Target: sarcosine oxidase subunit gamma from Alphaproteobacteria (the sequence may be one domain of it)

Target sequence: MSNLKLKPEPPIGFNKKSFGDLTLIEEDDFSIVSVSLSIDRLPAFKKFVLDNFKTNIPEVGKSKFTKNKNMRIIGLQPGQFFILFERNSHHPVNEIKNMFGNDLFYSDQSDSWSVITISGSTILNALERICQLDLSLENFKVNDAQRTSMEHIGVILIRVDKNEFLLFSPRSSCSSFFHALTTSAKNIL

Starting binder, a 67-residue minibinder and the first lead: GKLYLDDDDDIVVAVDENGEIYEYPFADFLRIAPNYEDAEAYDADGNEVSYEEFLALVAEYYELLLR

This is the structural model for those sequences.
Amino acid sequence: MSNLKLKPEPPIGFNKKSFGDLTLIEEDDFSIVSVSLSIDRLPAFKKFVLDNFKTNIPEVGKSKFTKNKNMRIIGLQPGQFFILFERNSHHPVNEIKNMFGNDLFYSDQSDSWSVITISGSTILNALERICQLDLSLENFKVNDAQRTSMEHIGVILIRVDKNEFLLFSPRSSCSSFFHALTTSAKNIL
Amino acid sequence: GKLYLDDDDDIVVAVDENGEIYEYPFADFLRIAPNYEDAEAYDADGNEVSYEEFLALVAEYYELLLR
Repeated sequence: MSNLKLKPEPPIGFNKKSFGDLTLIEEDDFSIVSVSLSIDRLPAFKKFVLDNFKTNIPEVGKSKFTKNKNMRIIGLQPGQFFILFERNSHHPVNEIKNMFGNDLFYSDQSDSWSVITISGSTILNALERICQLDLSLENFKVNDAQRTSMEHIGVILIRVDKNEFLLFSPRSSCSSFFHALTTSAKNIL
Repeated sequence: GKLYLDDDDDIVVAVDENGEIYEYPFADFLRIAPNYEDAEAYDADGNEVSYEEFLALVAEYYELLLR
């Protein structure tokens, strides 16, 4: 098995779009690696991340940003995490495995998802039209990370700052998601 | 032991010399802080800080919560 991986293109292919104070950016400089472990290994994993990254692991439905590695750890379900980090090579699993060790299960998720950054003062107006979650800061705090349905598409929604979210949509549905998102963004102008 | 500041969850995470992990809300940690005066401490960004500076940071974060 020796096929070289083609250089990835972003799955939708837009760079940046603006709708008044709202900005959408298609992210193409990240890698995504899934990390899975049995529940009984969580205390050891927590200690490892504290020792090496000075960061607690996130609970389910939350994320933690490790400033010293420019890396976000996302808690998806018990014993399952995504690692979002700067793309540096064609081998993102090896990068994460070198950091977290051999006793975990890894999967490259980079080609499975479209990642859109949405930011701006009118972000909740746009998202409320297609998302049923209460996205107020009180009920969806910075670093909260939830799986939800948006226009019948399974999306991971992460608040990374007061007025900034990451939206992960499946590559197979990302064009439909983008259309729904931009339609909502136009409608709030 | 080691002390870490988690300003997302408003807790101190302590790891003792045996590797056992304890989590304290800021108020609870401030009450028991003298037990940790020899600990290696890290701020919210992962930078090593003195124990005295760590206490000051925890107290500052706790005051912001009470606002």

Every structure and every verdict on binding below was computed; nothing was measured at the bench.

## Trial 1: Ile21Gln and Glu23Met

Ile21Gln and Glu23Met, both on the binder's third strand, were together predicted to destabilize the complex severely, so the current lead stayed as it was. In the lead, Ile21 rested against the target's Lys46 and Lys47, while Glu23 formed a salt bridge with Lys46 and a hydrogen bond with Asn56. The model could not place the double variant reliably, so its new contacts cannot be read. A likely reason is that the pair swapped the characters of the two positions: the greasy residue became polar, and the acid facing a lysine lost its charge. The trial does not show which edit cost more.

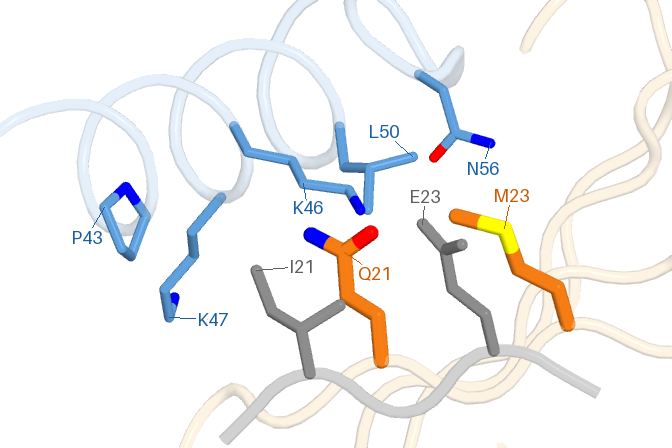
Close-up of Ile21Gln and Glu23Met with target residues Lys46, Lys47, Leu50 and Asn56; the old side chains are gray, the new ones orange and the target's residues blue. Each close-up shows one of several predicted models, with close polar atoms joined by dashes; the description keeps to bonds found in a majority of the models.

## Trial 2: Asp6Pro

Asp6Pro, a single edit on the first strand, was predicted to destabilize the complex, and the current lead was kept. Asp6 had hydrogen-bonded to the target's Asn56 and paired with Lys64 in a salt bridge. Pro6 still touched Asn56 but offered neither interaction. Nearby, Asp8 lost its own salt bridge with Lys64 and Glu23 its hydrogen bond to Asn56, while Tyr4 gained a hydrogen bond to Asp51 and the backbone of Asp7 gained one to Lys64. The probable cause is the loss of a negative charge beside a lysine, which the new hydrogen bonds did not make up for.

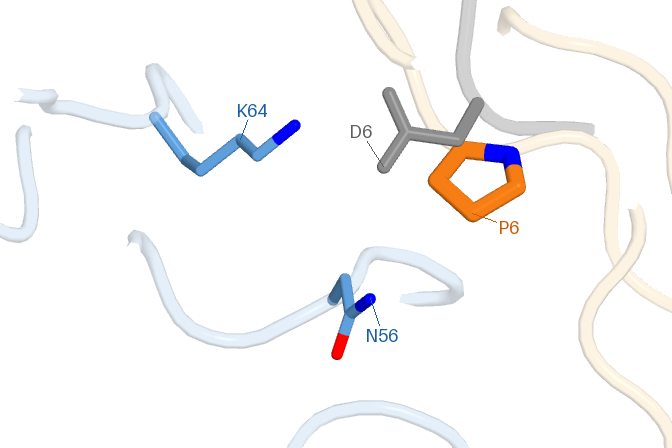
Close-up of Asp6Pro with target residues Asn56 and Lys64.

## Trial 3: Glu23Asp and Gly46Lys

Glu23Asp on the third strand, combined with Gly46Lys in a loop, was predicted to destabilize the complex, leaving the current lead in place. Asp23 kept the salt bridge with the target's Lys46 but lost the hydrogen bond to Asn56, perhaps because its side chain is shorter. At binder position 46, glycine had made almost no contact with the target's Lys54. The new lysine lay against Lys54 and Thr55 and hydrogen-bonded to the backbone of Lys54, and Val13 also picked up contact with Asn56. More contact therefore did not mean a better prediction, and the two edits cannot be separated here.

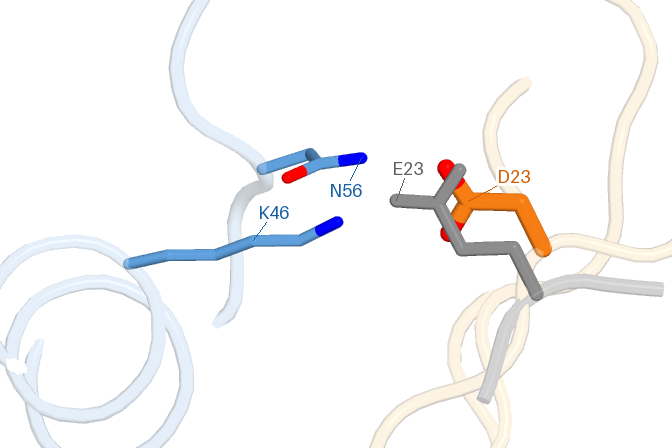
Close-up of Glu23Asp with target residues Lys46 and Asn56.

## Trial 4: Gly19Glu

Gly19Glu, on the third strand, was predicted to leave the stability of the complex about the same, and the current lead was retained. Gly19 had only grazed the target's Lys47. Glu19 lay along that lysine and formed a salt bridge with it, a sensible match of opposite charges. One possible reading is that Lys47 is exposed enough for the new pairing to be offset by what both side chains gave up in water.

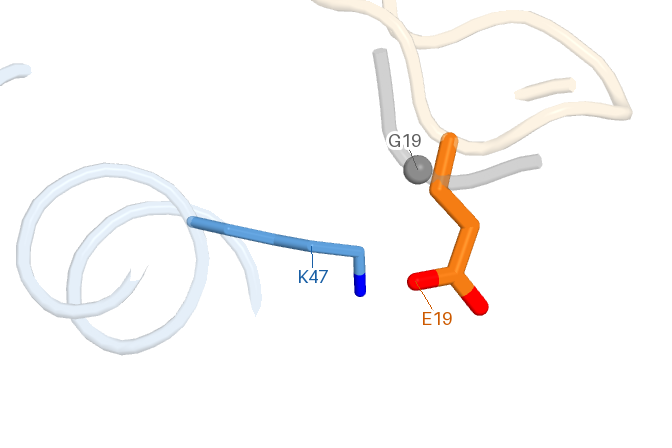
Close-up of Gly19Glu with target residue Lys47.

## Trial 5: Asp9Tyr and Val15Gly

Asp9Tyr in a loop and Val15Gly on the second strand were jointly predicted to destabilize the complex by a wide margin; the current lead did not change. Asp9 had made a salt bridge with the target's Lys64, and Val15 had only light contact with Lys47 and Leu50. No dependable placement of the variant emerged, so what Tyr9 and Gly15 did at the interface is unknown. Glycine is flexible and has no side chain, so it may have weakened the strand, but losing the charge at position 9 could have mattered as well.

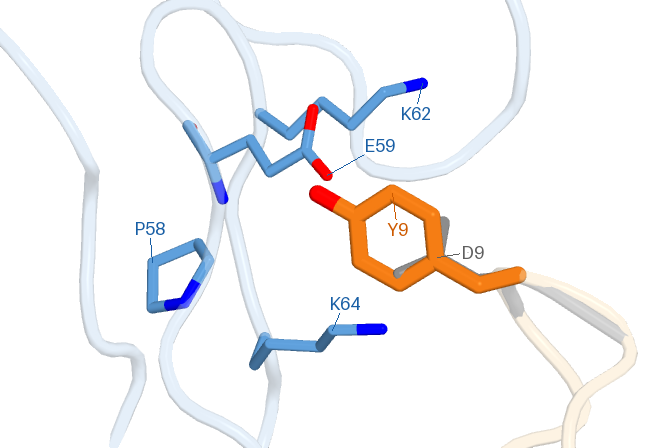
Close-up of Asp9Tyr, with the variant laid onto the earlier design's pose, and target residues Glu59, Lys62 and Lys64.

## Trial 6: Asp8Lys

Asp8Lys, a lone edit in the loop after the first strand, was predicted to destabilize the complex greatly, and the current lead stood. Asp8 had formed a salt bridge with the target's Lys64 and a hydrogen bond with Asn143. The model lost confidence in how the variant docked, so no contacts can be assigned to Lys8. The likely problem is charge: a lysine in place of an acid would put two positive groups near each other.

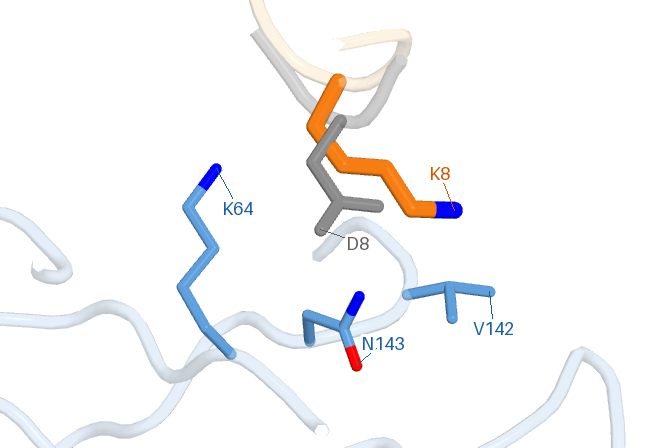
Close-up of Asp8Lys with target residues Lys64, Val142 and Asn143.

## Trial 7: Asp9Lys and Tyr42Trp

Asp9Lys in the loop and Tyr42Trp on the fourth strand were together predicted to stabilize the complex, and both edits were carried into a new current lead. Asp9 had paired with the target's Lys64; Lys9 instead lay against Glu59 and formed a salt bridge with it, although it also sat near the like-charged Lys46. Trp42 kept the contact with Lys54 that Tyr42 had made. Asp6 gained packing against Asn56, while Asp8 lost its hydrogen bond to Asn143 and Glu23 its hydrogen bond to Asn56. A lysine opposite Glu59 makes sense as a charge match, and tryptophan offers a broader aromatic surface to Lys54, but the gain belongs to the pair.

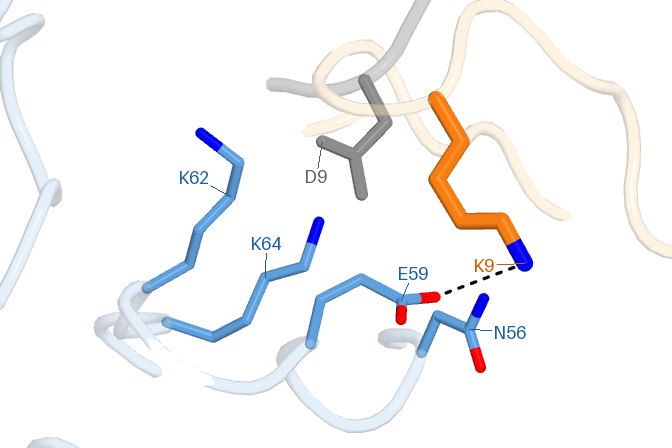
Close-up of Asp9Lys with target residues Asn56, Glu59, Lys62 and Lys64.

## Trial 8: Ile21Tyr and Glu23Lys

Ile21Tyr and Glu23Lys, side by side on the third strand's interface face, were predicted to destabilize the complex drastically, so the current lead was kept. In that lead, Ile21 lay against the target's Lys46, Lys47 and Leu50, and Glu23 held a salt bridge with Lys46. The variant had no trustworthy docked arrangement to inspect. Reversing the charge at position 23 would set lysine against lysine, a plausible source of the trouble, though the bulkier Tyr21 may have contributed.

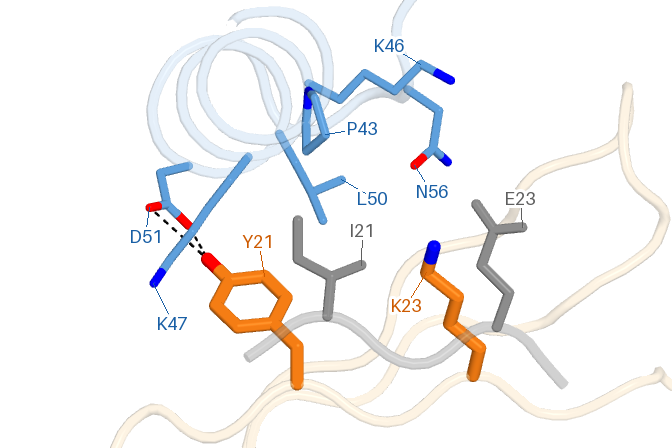
Close-up of Ile21Tyr and Glu23Lys with target residues Lys46, Lys47, Leu50 and Asn56.

## Trial 9: Tyr4Asp and Gly19Asp

Tyr4Asp on the first strand and Gly19Asp on the third were predicted, as a pair, to destabilize the complex very strongly; the current lead remained. Tyr4 had covered the target's Leu50 and Lys54, and its side chain had hydrogen-bonded to the backbone of Leu50. Gly19 had scarcely met Lys47. The modelled pose was too uncertain to show what replaced these contacts. Position 4 is the likelier culprit, since a small charged side chain is a poor substitute for an aromatic ring against leucine.

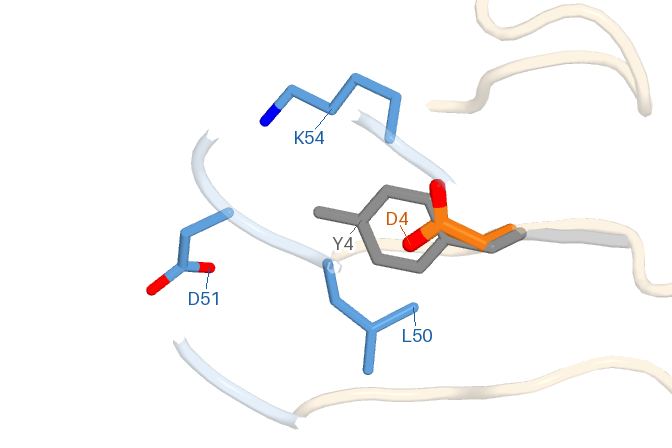
Close-up of Tyr4Asp with target residues Leu50, Asp51 and Lys54.

## Trial 10: Tyr4Thr and Asp6Glu

Tyr4Thr and Asp6Glu, both on the first strand, were predicted to destabilize the complex by a large amount, and the current lead was unchanged. Before the edits, Tyr4 covered the target's Leu50 and Lys54 and hydrogen-bonded to the backbone of Leu50, while Asp6 touched and hydrogen-bonded to Asn56 and made a salt bridge with Lys64. The variant's contacts could not be determined with any confidence. Threonine is much smaller than tyrosine and has no ring, which probably hurt. Glu6 kept the negative charge but was longer, and its share of the loss is unknown.

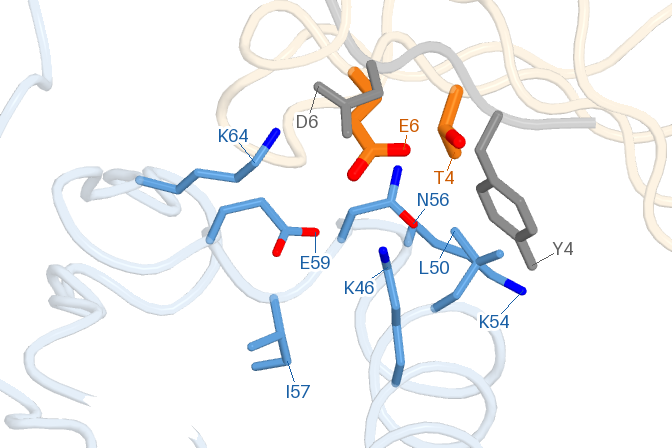
Close-up of Asp6Glu and Tyr4Thr with target residues Leu50, Lys54, Asn56 and Lys64.

## Trial 11: Tyr4Phe and Glu23Pro

Tyr4Phe on the first strand and Glu23Pro on the third were predicted to destabilize the complex heavily, and the current lead held its place. Phe4 still lay against the target's Leu50 and Lys54, but without tyrosine's hydroxyl it lost the hydrogen bond to the backbone of Leu50. Pro23 made no lasting contact with the target, so the salt bridge to Lys46 vanished. Proline also tends to disrupt strands. Either edit could have contributed, and the aromatic packing kept at position 4 was not enough to rescue the pair.

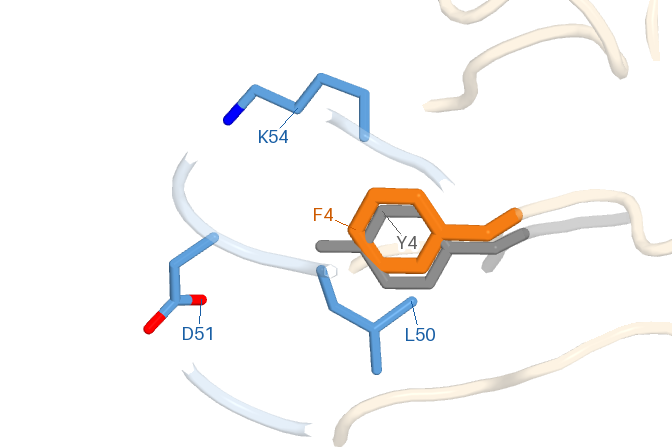
Close-up of Tyr4Phe with target residues Leu50, Asp51 and Lys54.

## Trial 12: Lys2Arg and Asp43Glu

Lys2Arg on the first strand and Asp43Glu in a loop were predicted to destabilize the complex severely, so the current lead was not replaced. Lys2 had sat near the target's Lys54, a like charge, and Asp43 had only skimmed the same residue. Both edits preserved charge, and neither old contact looked important. With no reliable pose for the variant, the contacts offer no explanation for so large a loss.

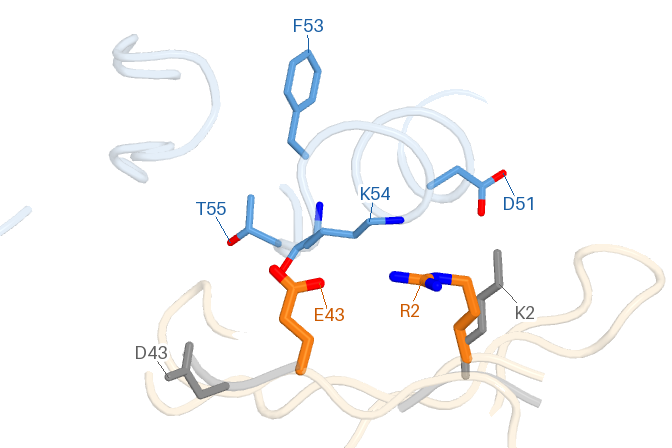
Close-up of Lys2Arg and Asp43Glu, with the variant laid onto the earlier design's pose, and target residues Asp51, Lys54 and Thr55.

## Trial 13: Asp8Glu and Val13Thr

Asp8Glu in the loop and Val13Thr on the second strand were together predicted to destabilize the complex by a wide margin; the current lead survived. Yet Glu8 kept the salt bridge with the target's Lys64, lay against it and hydrogen-bonded to Asn143. Thr13 still touched Leu50 and added a hydrogen bond to Asn56. The only listed contact lost that looked useful was Asp6's packing on Asn56. These contacts do not account for the verdict, a reminder that a fuller list of interactions can accompany a worse prediction.

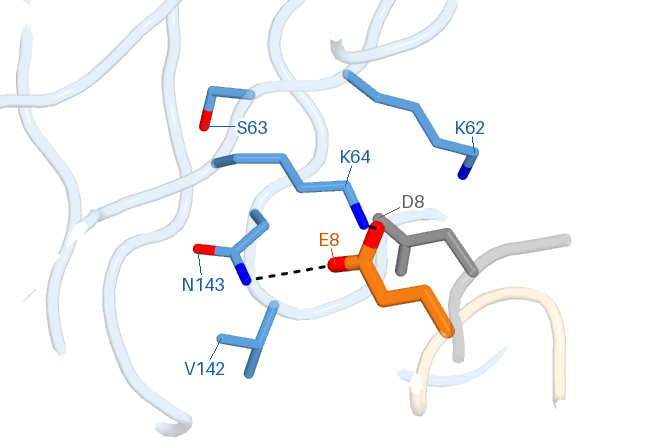
Close-up of Asp8Glu with target residues Lys62, Lys64 and Asn143.

## Trial 14: Asp6Gln and Val15Ile

Asp6Gln on the first strand and Val15Ile on the second were predicted to destabilize the complex, leaving the current lead untouched. Gln6 hydrogen-bonded to the target's Thr55, Lys64 and the backbone of Asn56, and lay against Thr55 and Asn56, but it could not keep Asp6's salt bridge with Lys64. Ile15 reached Leu50 more fully than Val15 had. Glu23 regained a hydrogen bond to Asn56, while Lys9 lost its packing on Glu59. The missing charge at position 6 is a reasonable suspect, though Val15Ile was never tested apart from it.

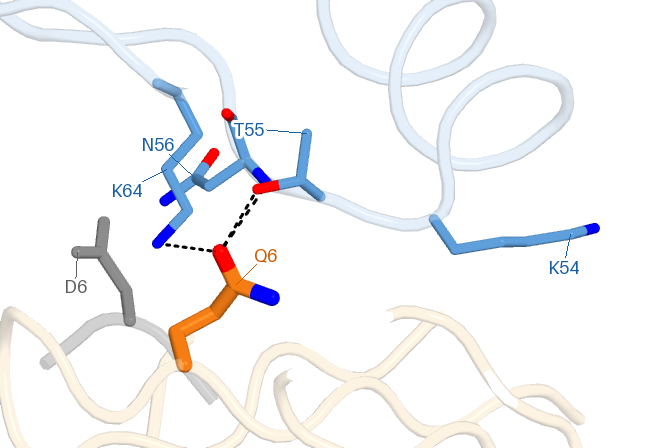
Close-up of Asp6Gln with target residues Thr55, Asn56 and Lys64.

## Trial 15: Lys9Leu

Lys9Leu, a single loop edit, was predicted to leave the complex about as stable as before, and the current lead was kept. Leu9 still lay against the target's Glu59 but gave up the salt bridge; it also removed the like charge near Lys46. Those two changes may roughly have cancelled, which would suggest that the charge on Lys9 was not essential.

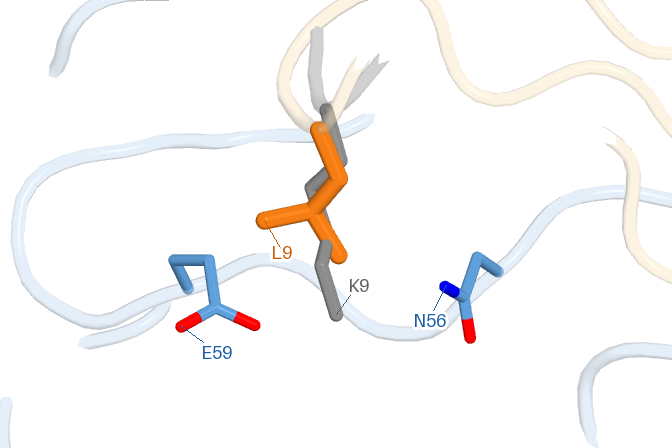
Close-up of Lys9Leu with target residues Asn56 and Glu59.

## Trial 16: Asp8Glu and Lys9Arg

Asp8Glu and Lys9Arg, neighbors in the loop, were predicted to destabilize the complex, and the current lead carried on. Arg9 reproduced Lys9's contacts: packing and a salt bridge with the target's Glu59, and a like charge near Lys46. Glu8 kept the salt bridge with Lys64 and touched Lys62 as well, but came close to the acidic Asp144. That repulsion may explain part of the loss, though the edits were tried only as a pair.

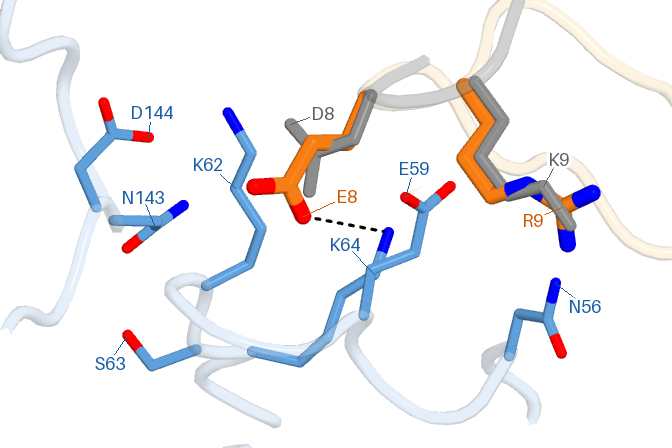
Close-up of Asp8Glu and Lys9Arg with target residues Glu59, Lys62, Lys64 and Asp144.

## Trial 17: Asp45Glu

Asp45Glu, a single edit in the loop after the fourth strand, was predicted to stabilize the complex and became part of a new current lead. Glu45 preserved Asp45's packing and salt bridge with the target's Lys67. The binder's backbone at this position also gained hydrogen bonds to Thr66 and to the backbone of Lys67. Nearby, Asn47 came to rest on Lys67, and Asp8 exchanged its salt bridge with Lys64 for one with Lys62. The longer acid may have let the loop settle closer to the target's strand while keeping its charge pairing.

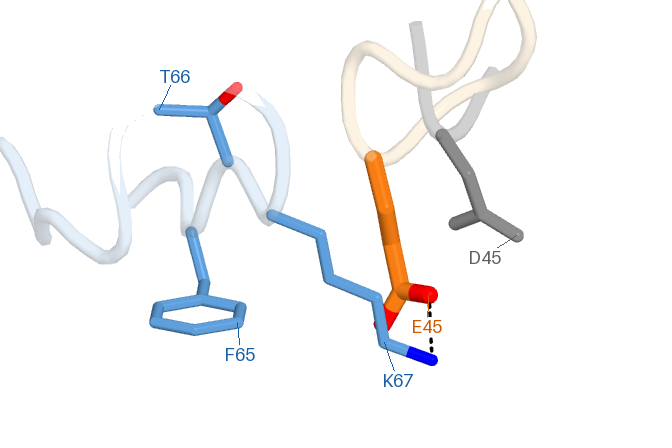
Close-up of Asp45Glu with target residues Phe65, Thr66 and Lys67.

## Trial 18: Ala44Gly and Glu45Tyr

Ala44Gly and Glu45Tyr, adjacent in the same loop, were predicted to stabilize the complex, and both were taken into a new current lead. Position 44 made only faint contact with the target's Thr55 and Phe65, before and after. Tyr45 gave up the salt bridge with Lys67 and the backbone hydrogen bond to Thr66, but kept the backbone pairing with Lys67, lay against Phe65 and hydrogen-bonded to Asn143. An aromatic side chain suits Phe65, which probably helped; whether Gly44 was needed remains open.

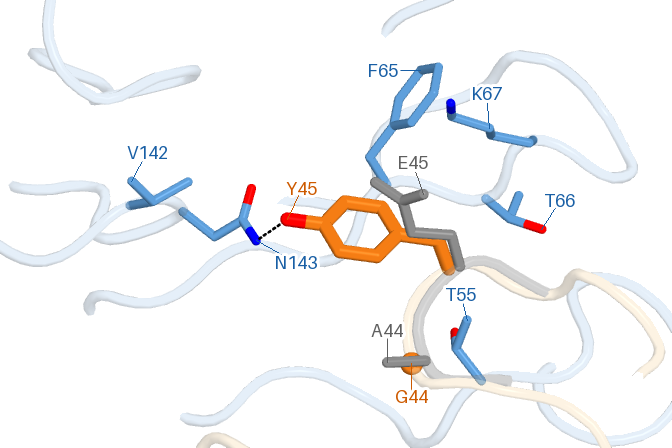
Close-up of Glu45Tyr and Ala44Gly with target residues Phe65, Lys67 and Asn143.

## The final design

The last lead was the best overall. It differed from the starting binder by Asp9Lys, Tyr42Trp, Ala44Gly and Asp45Tyr, and was predicted to form a far more stable complex.

Final binder sequence: GKLYLDDDKDIVVAVDENGEIYEYPFADFLRIAPNYEDAEAWDGYGNEVSYEEFLALVAEYYELLLR

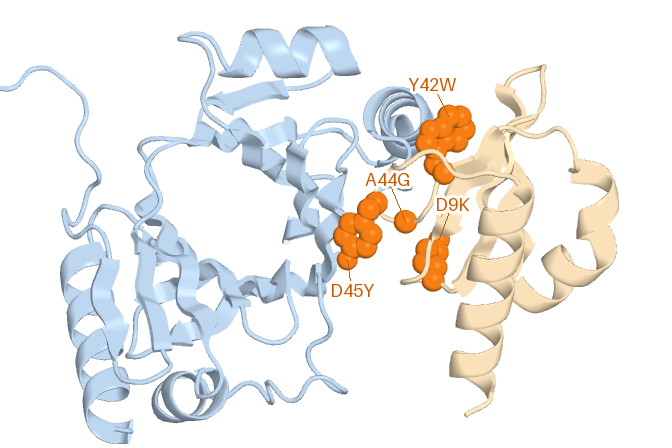
The whole final complex, with the target pale blue, the binder pale orange and the side chains that differ from the start shown as orange spheres.

## What this target wants from a binder

The target's site is rich in lysine, and the predictions favored acids at binder positions 6, 8 and 23. Asp6 faced Asn56 and Lys64, and both replacements that removed its charge fared worse, proline on its own. Asp8 should stay acidic: lysine alone was strongly disfavored, and glutamate appeared only in losing pairs. Glu23 met Lys46, and every replacement lost, though always with a partner edit.

Greasy and aromatic side chains belong over Leu50 and the lysines around it. The predictions favored keeping Tyr4 and Ile21, with the caution that their replacements also came in pairs. Trp42 against Lys54 was part of a favored pair.

Acid was not best everywhere. Position 9, near Glu59, did well with lysine and about equally well with leucine. At position 45, glutamate improved on aspartate, and tyrosine, together with Gly44, improved on glutamate by meeting Phe65 and Asn143. Position 19 gained nothing from an added acid.

What to avoid, on these predictions, is positive charge at position 8, loss of the acid at position 6 and, more tentatively, proline or glycine in the interface strands. Added contacts alone are a poor guide: several variants gained them and were still predicted to be worse.